The target is a DUF2750 domain-containing protein from Reinekea.

Target sequence: MSNPNPYQHLEQLDSQERYEYLVETALEQQEIWILSDNKGFVLLNSEDGDCLPIWPHKECAQQWVHGDWKACEPQSIDLNAWQTRWVPGLTEDQVVVAVFPNRQEEAIVVNPSDIDDDLSNAMSF

Starting nanobody binder, numbered sequentially along the chain: EVQLVESGGGLVQTGDSLRLSCAASGSTGTPFLMAWFRQAPGKQRELVARVTSSGSADYADFAKVRFTISRDTAKQTVYLQMSSLRPEDTAVYYCAVKLLLKPYWGQGTQVTVSS

Structure prediction before any mutation:
């Protein structure tokens, strides 16, 4: 039986493992994924502030294109653009990042600079 | 838990070549980063070379010309091809991998280069 989502097995990872996977994958493929619509990129609003969800693969983000997000589509962000434009902009706007949320909407939530630090340090032992 | 087994060390003469191997077992995923370090007597452990799962490699300055790192994804094995060996390359060589940002280390293999 074929598996239409080649990354379905990643649902078995806990939130910390999904965070670590995203950092490694972003470095390998030089990109991360968000959702956007005709008004711009999608944020989750909470009483603690705005939160940008990010995913390691297009197919992972695609799983969220339903319901209220039916009009959205996955959008890739080049890793250089992420580090040089998005991180500073998100930091200035006080937007936090939800890394690779699962179906229960669980995710590690961090400041954009924390991801940038981990990307920079991932190649060290 | 991930286990690393180094092999290929030994006693060689100046100018010889040697190939080190390190196999990772017990892993449920492909290591993001595989590397070789070395530690000579009385010195701190230092990076020799590292390679990502996509094949991108980085080398220490002393290794850039004489050493080549490579990996076999199917075998989860990393190699260090060393050529033009010199007495100052004498050290214990350690395999290291990083999987889900966690480091794992082998026990090391001795390389001794005689004059």
């Amino acid at each position: 039986m074929s598996n239409p989502n080649p990354y379905q097995h990643l649902e078995q990872l806990d939130s910390q493992e999904r965070y670590e996977y995203l950092v490694e994958t972003a470095l390998e493929q030089q990109e991360i994924w968000i959702l956007s619509d005709n008004k711009g990129f999608v944020l989750l609003n909470s009483e603690d502030g705005d939160c940008l969800p990010i995913w390691p693969h297009k197919e992972c983000a695609q799983q969220w294109v339903h319901g209220d997000w039916k009009a959205c589509e996955p959008q890739s962000i080049d890793l250089n653009a992420w580090q040089t434009r998005w991180v500073p902009g998100l930091t200035e706007d006080q937007v936090v990042v939800a890394v690779f949320p699962n179906r229960q909407e669980e995710a590690i939530v961090v400041n954009p600079s924390d991801i940038d630090d981990d990307l920079s340090n991932a190649m060290s032992f | 838990e991930v286990q690393l087994v180094e092999s290929g060390g030994g006693l060689v003469q100046t100018g010889d070549s040697l190939r080190l191997s390190c196999a990772a077992s017990g892993s449920t995923g492909t290591p993001f980063l595989m590397a070789w370090f070395r530690q000579a007597p009385g010195k701190q452990r230092e990076l020799v070379a590292r390679v990502t799962s996509s094949g991108s490699a980085d080398y220490a300055d002393f290794a850039k010309v004489r050493f080549t790192i490579s990996r076999d994804t199917a075998k989860q094995t990393v190699y260090l091809q060393m050529s033009s060996l010199r007495p100052e390359d004498t050290a214990v060589y350690y395999c290291a991998v990083k999987l889900l940002l966690k480091p794992y280390w082998g026990q090391g293999t001795q390389v001794t280069v005689s004059s």

Nothing here has been made or tested: all structures and outcomes are computed predictions.

What does p.Pro31Ile do in the binder's CDR1, where proline has no steady contact with the target? The design ranks better and becomes the baseline. Isoleucine makes no steady contact either, so the contacts leave the gain unexplained.

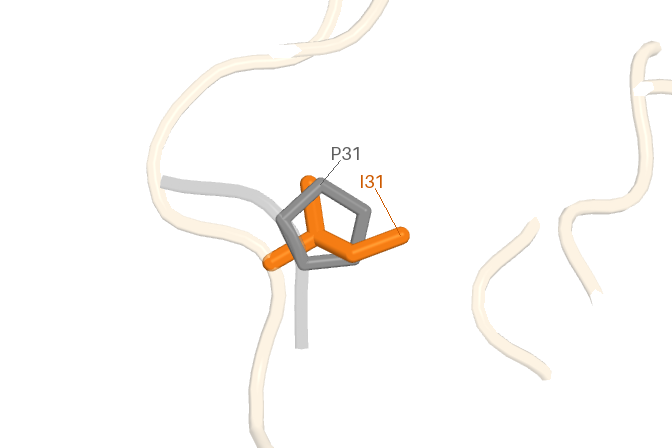
The p.Pro31Ile site has no target residue near enough to draw; close-ups show old side chains in gray, new ones in orange and target residues in blue. Throughout, dashed lines are the polar contacts of just the one model drawn; the text counts only contacts that most of the models share.

How does p.Thr52Ser fare in CDR2, where threonine rests against the target's Met123? The ranking is about level, and the baseline stays. Serine, a methyl group smaller, loses that contact, which suggests it contributes little.

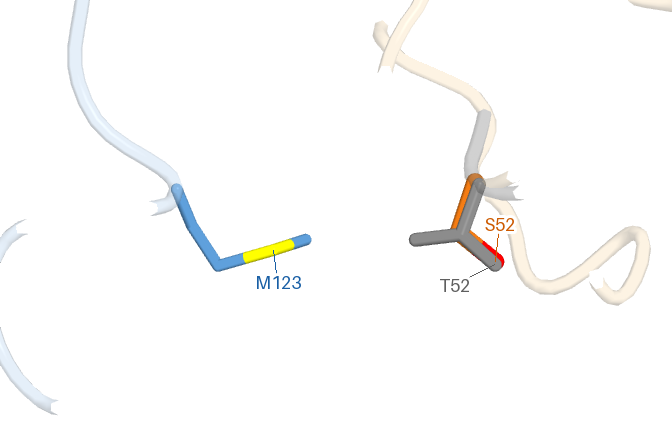
The p.Thr52Ser mutation beside target Met123.

CDR1's Phe32 lies against target Glu24, Leu27, Glu28, Ala122 and Met123, so what follows from p.Phe32Met? This design ranks far worse and is dropped. No reliable binding pose emerges. A flexible chain probably cannot replace the broad ring that spans the target's helix and C-terminal end.

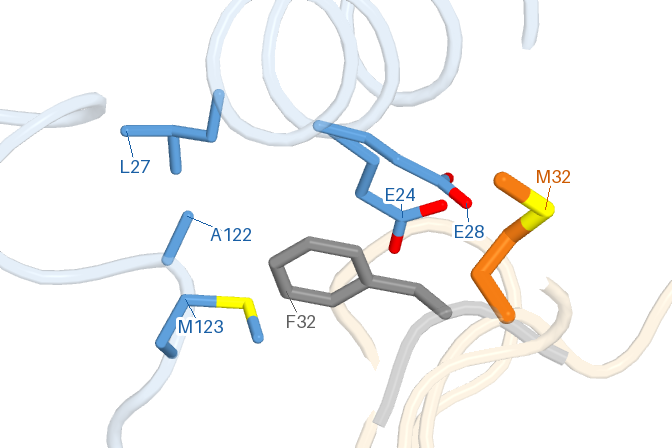
The p.Phe32Met mutation with target Glu24, Leu27, Glu28, Ala122 and Met123.

What about p.Leu33Ile + p.Leu101Pro + p.Pro103Arg? CDR1's Leu33 touches target Met123 and Phe125. In CDR3, Pro103 grazes Phe125, while Leu101 meets Glu20, Val23, Glu24 and Ala122 and hydrogen-bonds to Glu24 through its backbone. The combination ranks far worse, with no dependable pose. Proline lacks an amide hydrogen and may break that bond, though no mutation can be singled out.

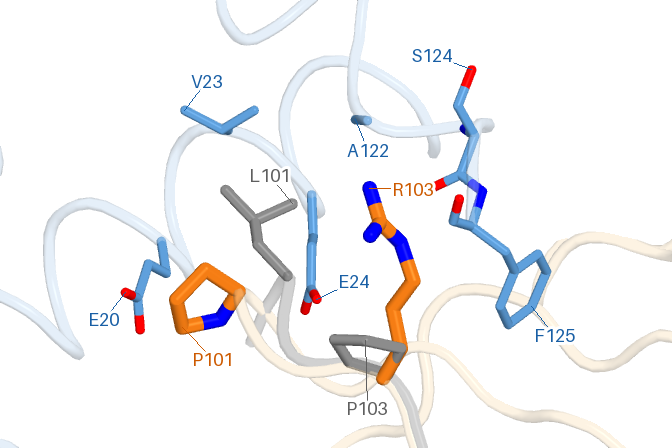
The p.Leu101Pro and p.Pro103Arg mutations, overlaid on the earlier pose, near target Glu20, Val23, Glu24 and Phe125.

Where does p.Phe32Leu + p.Ser53Lys + p.Leu100Lys lead? Besides the binder's Phe32, it replaces CDR2's Ser53, hydrogen-bonded to target Glu28, and CDR3's Leu100, which lies along Glu17, Glu20 and Tyr21 with a backbone bond to Glu24. It ranks far worse. Lys53 forms a salt bridge with Glu28 and Leu101 reaches target Tyr19, but Leu32 loses Leu27 and Glu28, and Lys100 keeps only Glu20. The binder's Leu101 also leaves Glu24, and its Lys98 loses a bond to Ala122. Pairing charges apparently cannot offset so much lost fit.

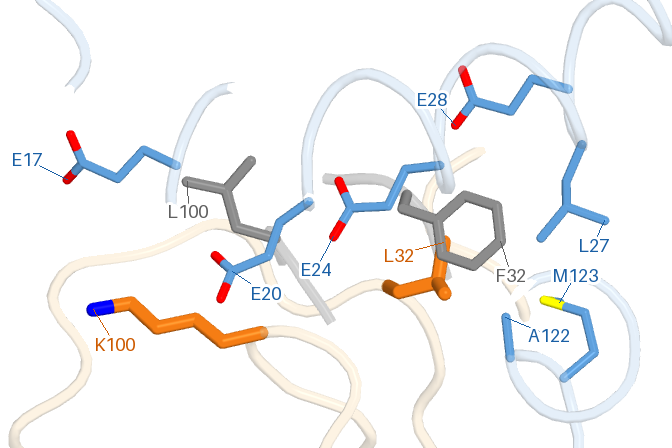
The p.Phe32Leu and p.Leu100Lys mutations among target Glu17, Glu20, Glu24, Leu27, Glu28 and Met123.

CDR2's Arg50 leans on target Met123 and hydrogen-bonds to its backbone, Thr52 touches the same residue, and Leu100 lines the helix. What comes of p.Arg50Val + p.Thr52Ile + p.Leu100Met? The result ranks far worse. Ile52 still touches Met123 and the binder's Pro103 settles against Phe125, but Val50 has no steady contact and Met100 loses Tyr21. The missing arginine bond is a plausible but unisolated cause.

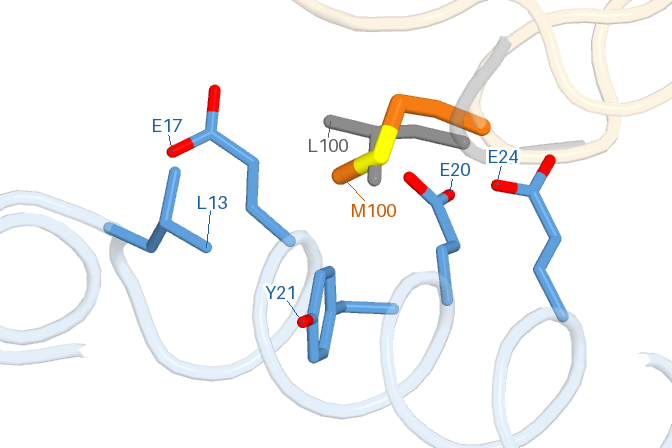
The p.Leu100Met mutation with target Leu13, Glu17, Glu20, Tyr21 and Glu24.

What is the effect of p.Lys98Arg in CDR3, where lysine touches target Phe125 and hydrogen-bonds to the backbone of Asn121, Ala122 and Ser124? Although the charge is preserved, the design ranks far worse. Arginine contacts Ala122 and Phe125 but bonds only to Ser124. Lysine's compact tip probably fits among these backbone oxygens better than a flat guanidinium group.

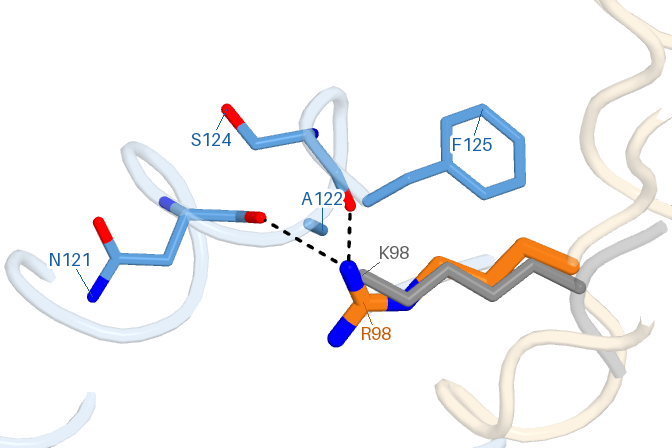
The p.Lys98Arg mutation beside target Asn121, Ala122, Ser124 and Phe125.

What happens when p.Ser53Ala removes the binder hydroxyl at a position hydrogen-bonded to target Glu28? The design ranks better and is carried forward. Ala53 bonds to Glu28 through its backbone, and neighboring Ser54 joins in with both backbone and side chain. The smaller residue may let the loop's backbone settle around the carboxylate.

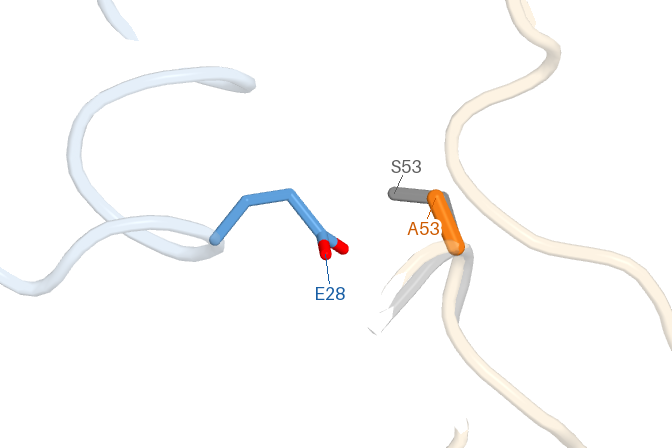
The p.Ser53Ala mutation next to target Glu28.

How does p.Gly29Leu + p.Ala53Ser + p.Leu100Phe compare? CDR1's Gly29 has no steady contact, Ala53 bonds to target Glu28, and Leu100 lies along Glu17, Glu20 and Tyr21. This one ranks worse and is set aside. Leu29 brushes target His9, Leu10 and Leu13, Ser53 bonds to Glu28, and Phe100 adds Leu13 to the old contacts. Undoing the helpful alanine may explain the drop, while the ring's own effect is unresolved.

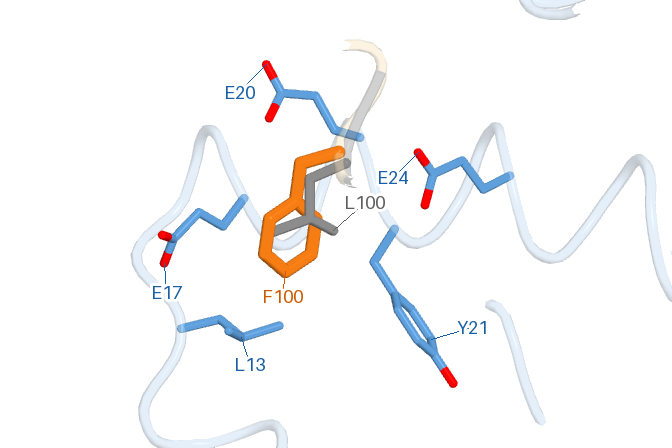
The p.Leu100Phe mutation with target Leu13, Glu17, Glu20, Tyr21 and Glu24.

And p.Thr52His + p.Val97Leu + p.Leu101Trp? The binder's Thr52 touches target Met123, Val97 in CDR3 skims Phe125, and Leu101 sits against Glu20, Val23, Glu24 and Ala122. The design ranks far worse, and its pose cannot be placed with confidence. All three side chains grow, so crowding is plausible, perhaps around the tryptophan.

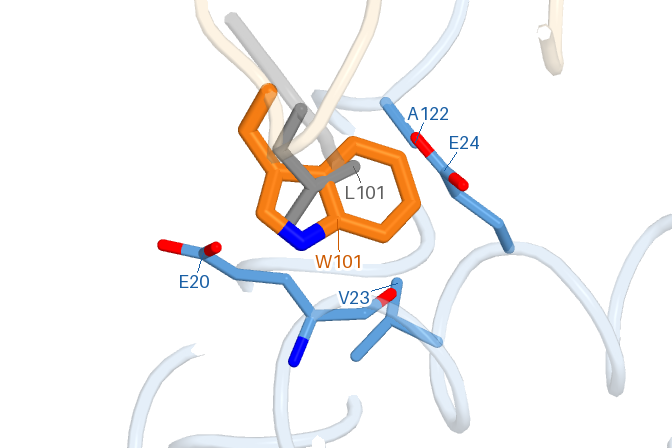
The p.Leu101Trp mutation, overlaid on the earlier pose, with target Glu20, Val23, Glu24 and Ala122.

What does p.Gly29Leu + p.Thr52Ser + p.Ala57Thr bring, given that the binder's Gly29 and CDR2's Ala57 make no steady contact and Thr52 touches target Met123? It ranks better, and all three mutations enter the baseline. Leu29 lightly meets target His9, Leu10 and Leu13. Ser52 trades Met123 for a faint touch on Glu28, Ala53 now rests against Glu28, and Thr57 has no steady partner. Leucine's new hydrophobic contact may help, but this design alone cannot assign credit.

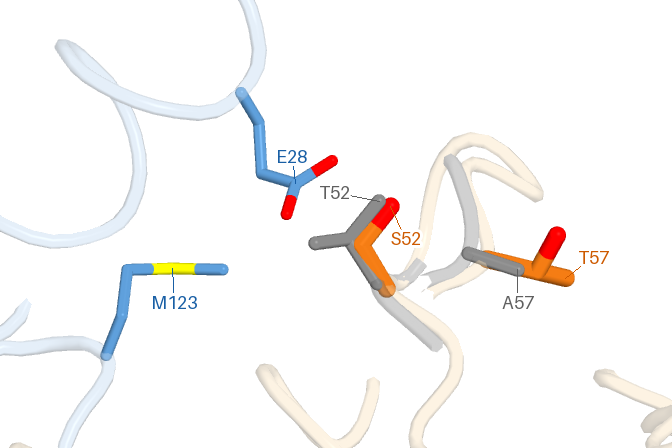
The p.Thr52Ser and p.Ala57Thr mutations with target Glu28 and Met123.

What if p.Leu29Gly takes away the binder side chain that brushes target His9, Leu10 and Leu13? The reversal ranks worse, so leucine stays. Glycine has no steady contact. This isolates a contribution from Leu29, possibly through light hydrophobic contact or a less flexible CDR1.

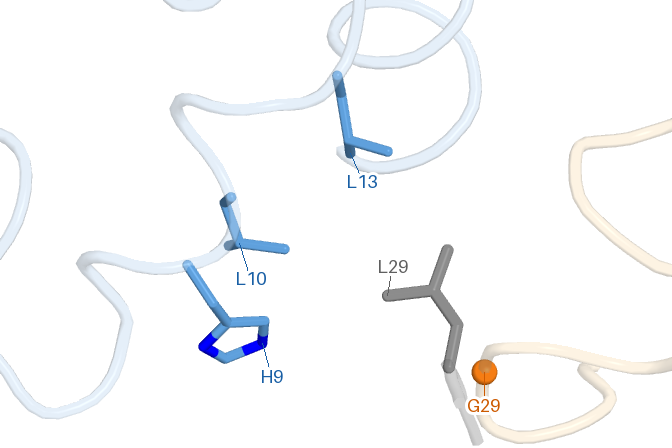
The p.Leu29Gly mutation near target His9, Leu10 and Leu13.

How does p.Phe32Leu behave alone, replacing the binder ring that spans target Glu24, Leu27, Glu28, Ala122 and Met123? It ranks far worse than the baseline. Leucine retains only the glutamates, and the binder's Arg50 stops leaning on Met123. As with methionine, hydrophobicity seems insufficient without the ring's size and shape.

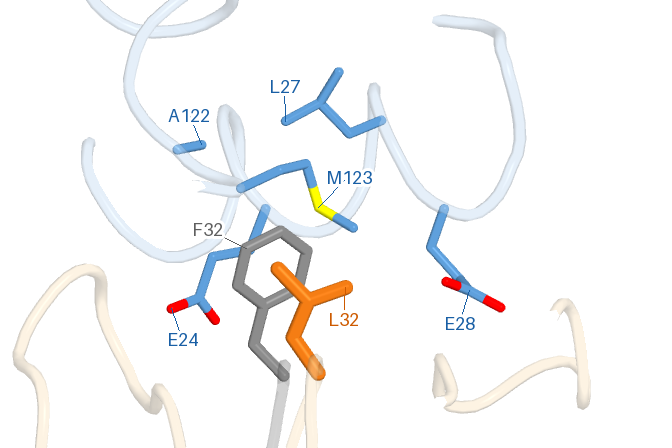
The p.Phe32Leu mutation with target Glu24, Leu27, Glu28, Ala122 and Met123.

What does p.Leu33Tyr do where the binder's leucine touches target Met123 and Phe125? The design ranks far worse. Tyrosine keeps Met123 but loses Phe125, and neighboring Phe32 loses Glu28. The larger ring likely disturbs a close fit around the target's terminal residue.

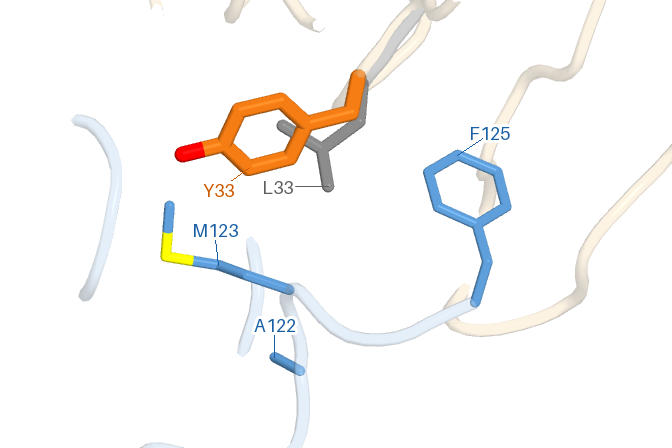
The p.Leu33Tyr mutation beside target Ala122, Met123 and Phe125.

What results from p.Phe32Val + p.Leu33Gly + p.Lys98Gln? The binder's Phe32 spans the target's helix and tail, Leu33 touches Met123 and Phe125, and Lys98 contacts Ala122 and Phe125 while bonding to the backbone of Ala122 and Ser124. The design ranks far worse and yields no trustworthy pose. Losing both hydrophobic bulk and charge probably leaves the tail poorly held, though the shares are unknown.

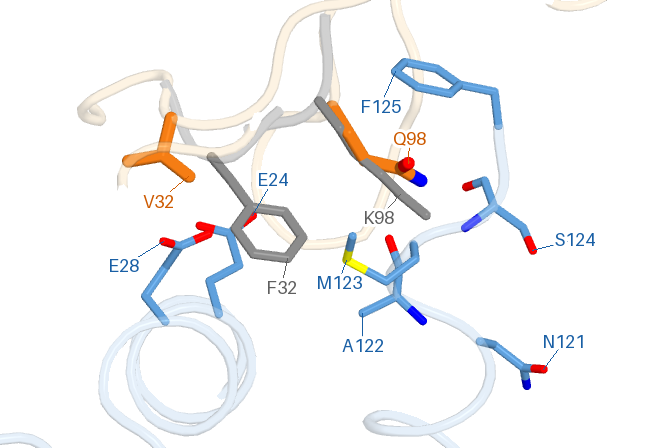
The p.Phe32Val and p.Lys98Gln mutations, overlaid on the earlier pose, near target Glu24, Glu28, Ala122, Met123, Ser124 and Phe125.

CDR2's Ser54 hydrogen-bonds to target Glu28 through both side chain and backbone, so what does p.Ser54Ala change? The ranking hardly moves, and serine stays. Alanine keeps the backbone bond, suggesting that the hydroxyl is dispensable.

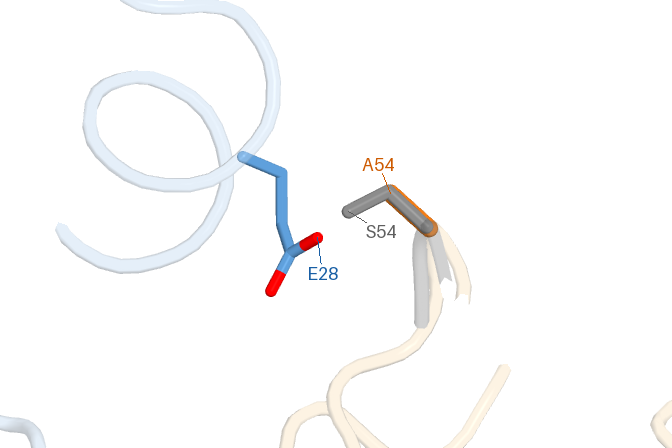
The p.Ser54Ala mutation next to target Glu28.

The best design overall carries p.Gly29Leu + p.Pro31Ile + p.Thr52Ser + p.Ser53Ala + p.Ala57Thr. It ranks far better than the start, with a confidently predicted interface.

Final sequence: EVQLVESGGGLVQTGDSLRLSCAASGSTLTIFLMAWFRQAPGKQRELVARVSASGSTDYADFAKVRFTISRDTAKQTVYLQMSSLRPEDTAVYYCAVKLLLKPYWGQGTQVTVSS

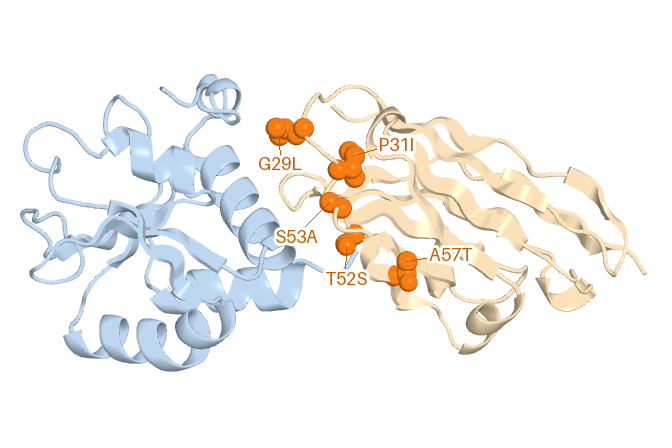
The final complex, with the target in pale blue, the binder in pale orange and side chains that differ from the start as orange spheres.

For this target, the predictions favor a binder that holds both the Glu17 to Glu28 helix and the C-terminal tail. Binder Phe32 bridges them with its aromatic ring. Target Phe125 sits among binder Leu33, Ala35, Phe37, Ala96 and Trp105, a hydrophobic group in which position 33 favors leucine over tyrosine. Binder Lys98 and Arg50 hydrogen-bond to the tail's backbone, with lysine strongly preferred to arginine at 98.

Along the helix, the modelled binder uses Leu100 and Leu101 for packing and backbone bonds to target Glu24, and Lys102 for a salt bridge to Glu20. At target Glu28, the predictions favor a small Ala53 and backbone bonds from CDR2. They also favor Leu29 and Ile31 in CDR1, while position 52 accepts threonine or serine and position 54 serine or alanine.

They argue against replacing Phe32 with an aliphatic residue, putting a bulky ring at 33, or trading close fit for added positive charge. Replacing Arg50, Leu100 or Leu101 also looks risky, though those changes appear only in combinations.